A phenylalanine on one of the target's loops, close to a tryptophan and a tyrosine on its strands, marks this site on interleukin-1 from the box turtle Terrapene carolina triunguis.

The target's sequence is: DFHKAGLAPCGVCCSLLWDVAQKSLYLRNNQLVAGYLQGSNSALEEKIYCVTNRFFKPEKFPIILGIQEGRRSLACGTGASPVLQLEDMNITELSRGGNETTRFIFFRSYKDGMWRFESAANPGWLLCTSAQSNEPLGLTLHQDAAHIVDFYFQLF

The starting binder, a helical protein of 80 residues, is: NKSLANLTPRERRAYRPIEQLVEELRQLAAEAIREGDFSPETRNALDRFGHSIVEAAREYGFEDLAARAIKILYAYEDAQ

Predicted complex (target, then binder):
Amino acid sequence: DFHKAGLAPCGVCCSLLWDVAQKSLYLRNNQLVAGYLQGSNSALEEKIYCVTNRFFKPEKFPIILGIQEGRRSLACGTGASPVLQLEDMNITELSRGGNETTRFIFFRSYKDGMWRFESAANPGWLLCTSAQSNEPLGLTLHQDAAHIVDFYFQLF
Amino acid sequence: NKSLANLTPRERRAYRPIEQLVEELRQLAAEAIREGDFSPETRNALDRFGHSIVEAAREYGFEDLAARAIKILYAYEDAQ
């Protein structure tokens, strides 16, 4: 095991995140979108960097997600129609925060190797991709034919 | 324990997410120990995180993962 029991201190983990329809995540027009990347375009796939926030409802497996080595974070807007946003916040600065970091926290659940990510700031709203390719990631209250809420999430 | 060798493909898919959570618990506990952080808040957080992992592991019969999570919690308590 390259990372024996004494591996480096808890910090930023590097992962891939993709939906169950096998769509990859990439940046387009400063938004994360999900689509099928072929050939040389596969290099566009964004790796997802993550840190755990152990103090914010730890039994719900909270996590903070980012891109570009964690320099930009996924954040959930609030209100009647919450939206997913990218903010220029380093995820490591968010890992020990309290209530002021809630919009950056997702709660995780699992089923048969798949994950769902619930916005902590918007209870009941799940991270989703569109069933259509090359559409932005978003938040949805319900899984339906237009929204995919099940993801594969795998550490490097 | 030879859990991975005896698992069906479906069970293997459920095993990896829980295994990932156990590793996260190990890292969080190790960090707390290095920082000398044995505050009630940290103890409570690790305990809740760890027991939620144990419950998830036992739901699928992954006793090896449950045991690993429990050992991590004991190691944290023994370090203070």

All structures and effects on binding described here are computed, not measured. The binder meets the target mainly through its first two helices. Each design edits the template, the best binder so far, and is compared with it.

## Design 1: E35N

The binder's Glu35, on helix 1, forms a salt bridge with the target's Arg96. With E35N, predicted binding falls below the template's. Asparagine has no charge to offer arginine, which may explain the loss, although the complex is too uncertain to read new contacts from it. The template stays.

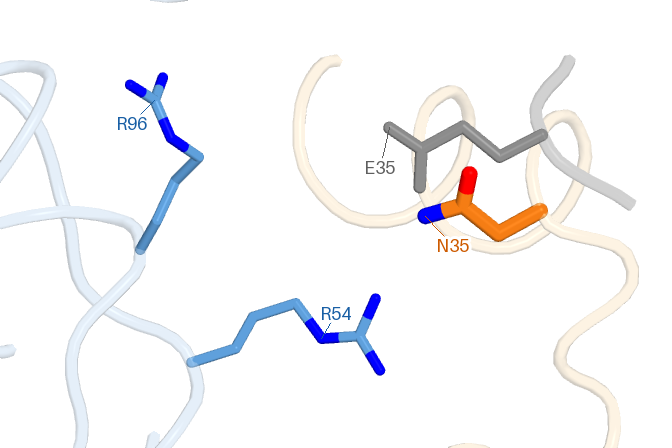
E35N is shown near the target's Arg54 and Arg96, with the old side chain gray, the new one orange and target residues blue. Dashes in these pictures mark polar contacts in a single prediction; the description keeps to bonds found in a majority of the models.

## Design 2: A14E+L28W

On helix 1, Ala14 grazes the target's Gly113, while Leu28 rests on its Thr52 and Arg54. The variant is predicted to far outperform the template. Glu14 packs against the target's Asp112 and hydrogen-bonds to its backbone, despite their like charges, and Trp28 lies against the target's Arg54. A new polar contact and a broad ring against arginine could each help. Both edits are carried forward.

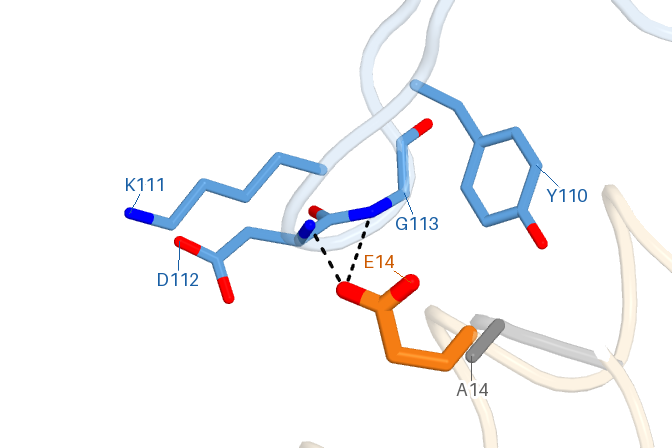
A14E is shown with the target's Tyr110, Lys111, Asp112 and Gly113.

## Design 3: F49Q

Phe49, on helix 2, packs against the target's Pro58 and Phe61. Calculations indicate that F49Q strongly disfavors complex formation. No reliable pose emerges, but a flexible, polar amide is probably a poor substitute for a ring between these nonpolar partners. Phe49 is kept.

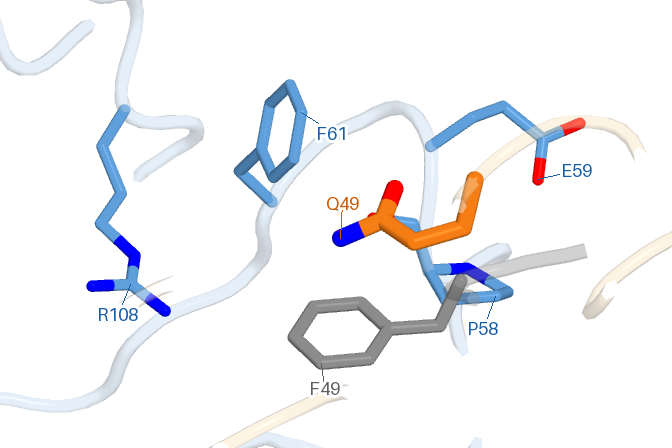
F49Q is shown with the target's Pro58, Glu59, Phe61 and Arg108.

## Design 4: I53V+A56L

In the template, Ile53 and Ala56 of helix 2 only brush the target's Phe61 and Tyr110, respectively. Predicted binding rises sharply with these edits. Val53 remains a marginal contact, whereas Leu56 reaches both rings, and the backbone of the binder's Glu14 gains a hydrogen bond to the target's Tyr110. Leucine plausibly fills space that alanine left empty, though neither edit is tested alone. This design becomes the template.

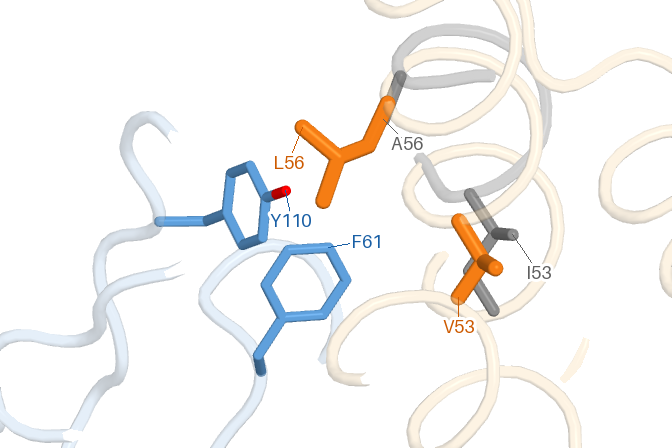
A56L and I53V are shown with the target's Phe61 and Tyr110.

## Design 5: F49V

Valine replaces Phe49, whose ring spans the target's Pro58 and Phe61. The variant is expected to underperform the template by a wide margin. Val49 touches the target's Pro58 and Glu59 but misses Phe61, and the binder shifts. Nonpolar character alone seems insufficient without the ring's reach. The edit is dropped.

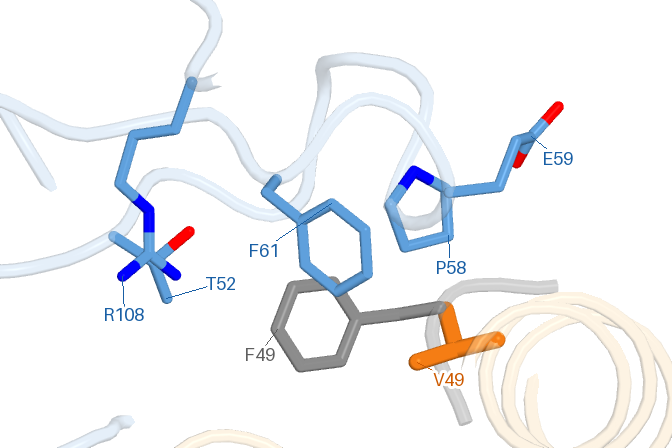
F49V is shown with the target's Thr52, Pro58, Glu59, Phe61 and Arg108.

## Design 6: W28T+V53K

Trp28 now rests on the target's Thr52 and Arg54, and Val53 lies at the edge of its Phe61. The pair of edits is computed to be roughly neutral toward complex formation. The binder takes a different pose, in which neither new residue keeps a steady hold on the target. The contacts do not explain the tie, and the template is unchanged.

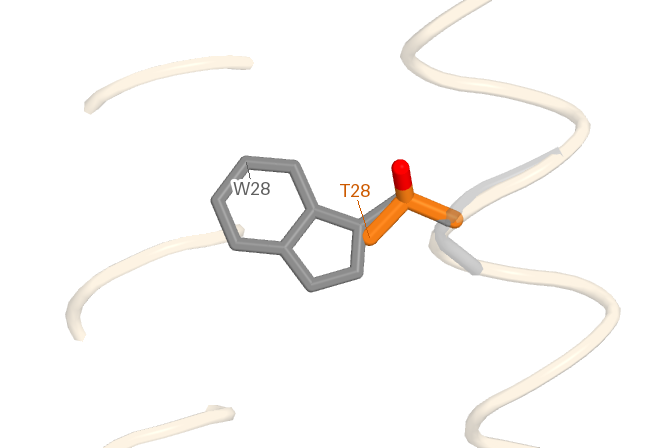
W28T is shown with the old binder superimposed on the new pose and no target residue near enough to draw.

## Design 7: R16L+V53F

Arg16, on helix 1, packs against the target's Gln154, while Val53 skims its Phe61. Modelled binding drops steeply. Leu16 makes no lasting contact. Phe53 does pack on the target's Phe61, but the binder shifts, and its Glu14 and Pro17 lose contacts along the target's Tyr110 to Gly113 stretch. Either the missing arginine or the added bulk could be responsible, and neither edit is kept.

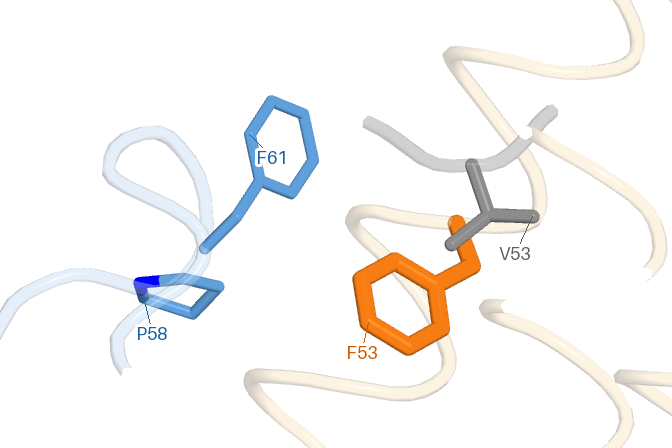
V53F is shown with the target's Pro58 and Phe61.

## Design 8: E41F+F49T

On helix 2, Glu41 has slight contact with the target's Phe55, and Phe49 sits against its Pro58 and Phe61. The variant's predicted binding falls far short of the template's. Phe41 packs on the target's Phe55, but Thr49 hardly reaches even Pro58. Given the earlier edits at position 49, losing that ring is the likelier cause. The template stands.

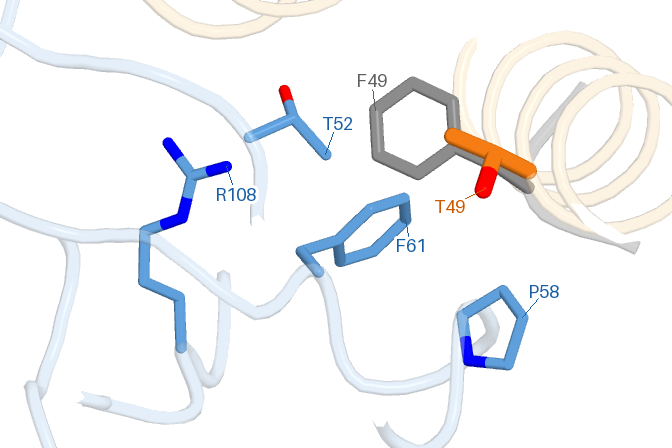
F49T is shown with the target's Thr52, Pro58, Phe61 and Arg108.

## Design 9: P17V+E41D

Pro17, on helix 1, nestles against the target's Tyr110, Gly113 and Trp115, while Glu41 grazes its Phe55. Calculations indicate that these edits heavily disfavor the complex. Asp41 packs on the target's Phe55, and Val17 keeps both aromatic partners but loses Gly113. The binder's Glu14 and Ile18 also lose contacts nearby. Proline's compact ring may help seat this part of the helix, although E41D could share the blame. Both edits are discarded.

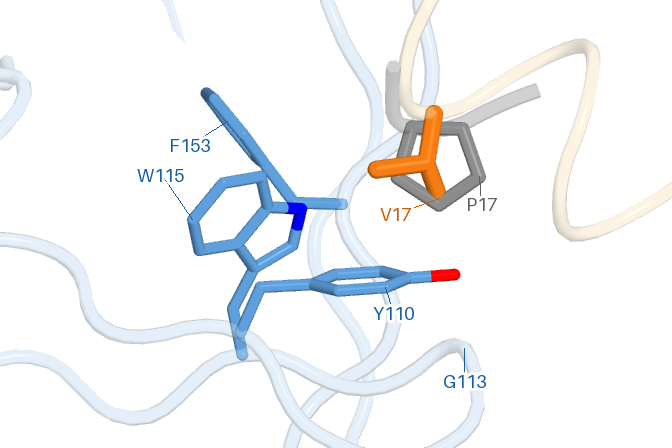
P17V is shown with the target's Tyr110, Gly113, Trp115 and Phe153.

## Design 10: L21E+D37H

Leu21, on helix 1, packs against the target's Phe61 and Trp115, whereas the binder's loop residue Asp37 has no steady partner in this template. Predicted binding is much weaker after the edits. The binder adopts another pose, with neither new residue engaged. The cost of burying a carboxylate between aromatic rings is a likely reason, though L21E is not tested alone. The template is retained.

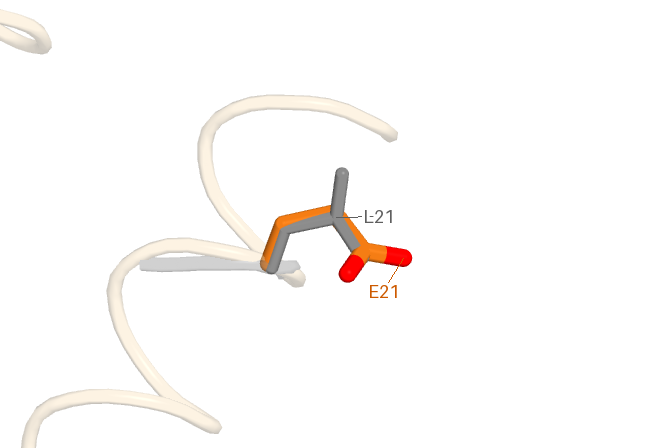
L21E is shown with the old binder superimposed on the new pose and no target residue near enough to draw.

## Design 11: E14N

Glu14 lies against the target's like-charged Asp112, and its backbone hydrogen-bonds to the target's Tyr110. The E14N variant is predicted to bind about as well as the template. Asn14 removes the charge repulsion and hydrogen-bonds to the target's Tyr110, Asp112 and Gly113 backbone. However, the binder's Arg16, Pro17 and Gln20 lose contacts, perhaps offsetting the gain. Glu14 stays.

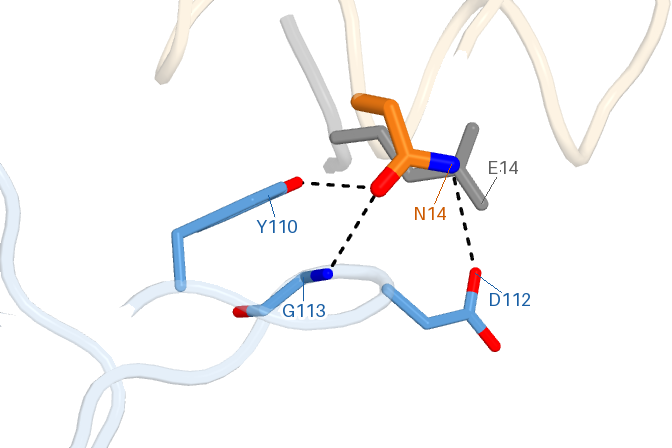
E14N is shown with the target's Tyr110, Asp112 and Gly113.

## Design 12: P17L

Leucine replaces Pro17 against the target's Tyr110, Gly113 and Trp115. In the calculations, this disfavors complex formation. Leu17 keeps those partners and adds the target's Met114, Tyr152 and Phe153, yet the binder's Glu14 loses its hold on the target's Tyr110 and Asp112. The same loss accompanied valine, suggesting that proline's shape matters more than a longer reach. Pro17 is kept.

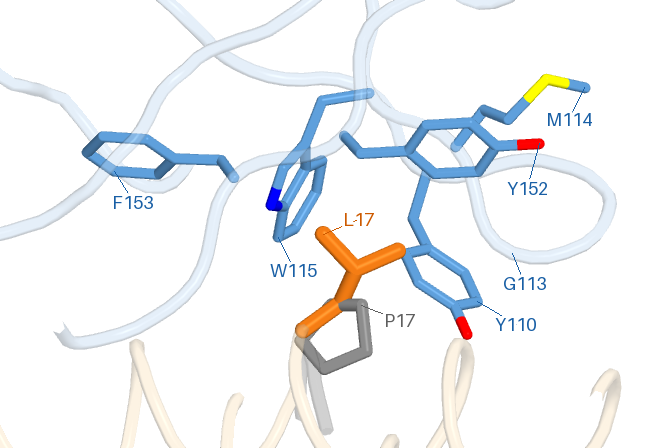
P17L is shown with the target's Tyr110, Gly113, Met114, Trp115, Tyr152 and Phe153.

## Design 13: V53F

Val53, which only skims the target's Phe61, becomes phenylalanine, this time with no other edit. Predicted binding declines markedly. Phe53 packs on that ring, but the binder shifts and its Glu14, Arg16 and Pro17 lose contacts. A bulky, rigid side chain here appears to displace helix 1, which could account for design 7 without R16L. Val53 remains.

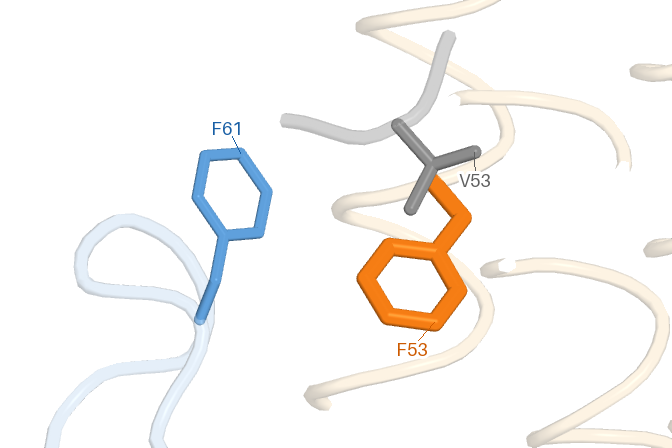
V53F is shown with the target's Phe61.

## Design 14: R13Y

Arg13, on helix 1, makes only glancing contact with the target's Gly113. The R13Y variant is predicted to outperform the template. Tyr13 is just as peripheral, so its own contacts do not explain the gain. Farther away, the binder's Trp28 and Glu41 settle on the target's Phe55, and its Ser52 hydrogen-bonds to the backbone of the target's Glu59, while some contacts of helix 1 fade. The benefit may come from a subtle change in seating. R13Y joins the template.

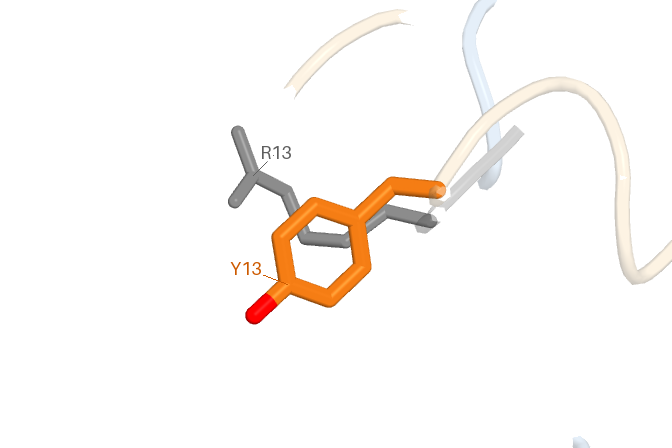
R13Y is shown with no target residue near enough to draw.

## Design 15: Y60L+A69V

Tyr60, on helix 2, now packs on the target's Tyr110 and Asp112 and hydrogen-bonds to the aspartate's side chain and backbone. Ala69, on helix 3, has no steady target contact. The edits are computed to disfavor the complex. Leu60 keeps only the target's Tyr110, Val69 stays unengaged, and the binder shifts, releasing its Glu14 contacts. Losing tyrosine's hydroxyl is a plausible cause, though an internal effect of Val69 cannot be excluded. Neither edit is kept.

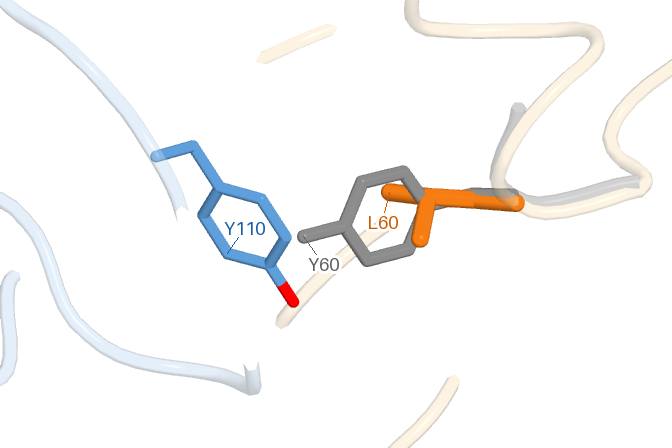
Y60L is shown near the target's Tyr110, with the old binder superimposed on the new pose.

## Design 16: F49V

F49V is applied to the template carrying Tyr13, where Phe49 still contacts the target's Pro58 and Phe61. Predicted binding is far lower. Val49 again touches the target's Pro58 and Glu59 without reaching Phe61, and the binder's Glu41 and Ser52 lose contacts. The preference for a ring thus seems to hold in both backgrounds, and Phe49 stays.

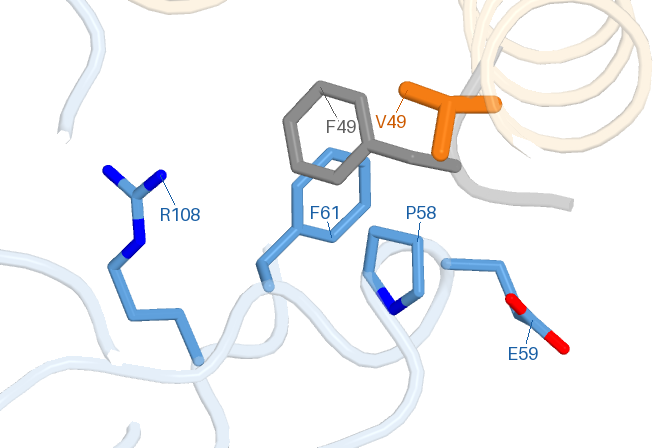
F49V is shown with the target's Pro58, Glu59, Phe61 and Arg108.

## Design 17: L21K+E31K

Leu21 lies against the target's Phe61 and Trp115, and Glu31, also on helix 1, forms a salt bridge with its Arg54. The variant is expected to underperform the template. The pose changes, and neither lysine finds a steady partner. One edit brings charge to a nonpolar patch and the other replaces an attraction with a likely repulsion, so either could be at fault. The template is unchanged.

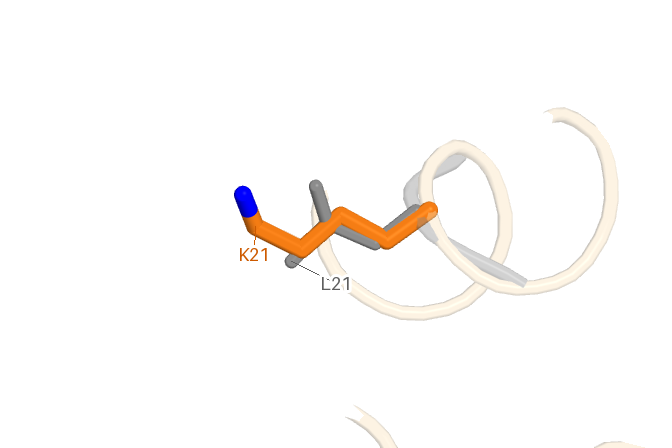
L21K is shown with the old binder superimposed on the new pose and no target residue near enough to draw.

## Design 18: E14A

This edit restores the original alanine where Glu14 packs on the target's Asp112 and hydrogen-bonds through its backbone to Tyr110. Calculations indicate that E14A disfavors complex formation. The backbone bond survives, but the packing goes, as does the contact between the binder's Trp28 and the target's Phe55. New salt bridges to the target's Arg96 apparently do not compensate. Since asparagine matched glutamate earlier, this position seems to need a polar side chain that reaches the loop, charged or not. Glu14 is retained.

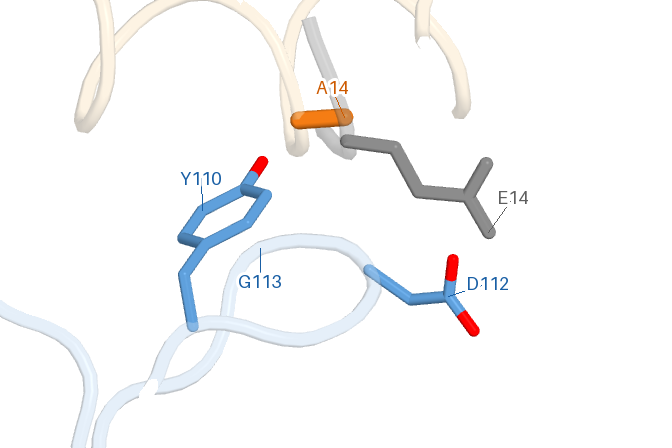
E14A is shown with the target's Tyr110, Asp112 and Gly113.

## The final binder

Design 14 is the best overall, carrying R13Y+A14E+L28W+I53V+A56L. It is predicted to bind far better than the starting design, and its interface is modelled with confidence.

Its sequence is: NKSLANLTPRERYEYRPIEQLVEELRQWAAEAIREGDFSPETRNALDRFGHSVVELAREYGFEDLAARAIKILYAYEDAQ

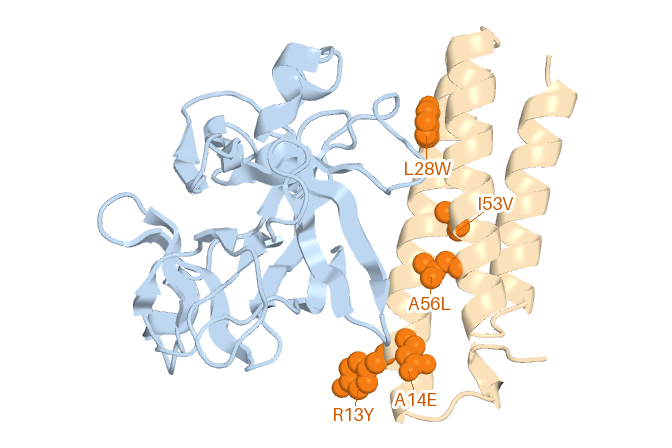
The final complex is shown with the target pale blue, the binder pale orange and the side chains that differ from the start as orange spheres.

## What the target wants

The predictions favor a nonpolar core around the target's Pro58, Phe61, Tyr110 and Trp115. The clearest preference is for phenylalanine at binder position 49, where every replacement tried gives a large predicted loss. Proline at 17 and leucine at 21 fit against the target's Trp115, while valine at 53 with leucine at 56 suits its Phe61 and Tyr110. The evidence for Leu21, Val53 and Leu56 rests mostly on paired edits.

At the target's Asp112 loop, the predictions favor glutamate or asparagine at binder position 14 and probably tyrosine at 60. Tyrosine at 13 helps for reasons that remain unclear. Elsewhere on the rim, the binder's Glu24, Glu31 and Arg48 pair with the target's Arg108, Arg54 and Glu59, respectively, and glutamate is preferred to asparagine at binder position 35. The binder's Trp28 covers the target's Arg54 and Phe55, although its separate contribution is unresolved.

The calculations argue against a small or polar residue at binder position 49, phenylalanine at 53, leucine at 17, alanine at 14 and probably any charge at 21. An edit that adds local contacts can still lower predicted binding when it loosens the rest of the interface.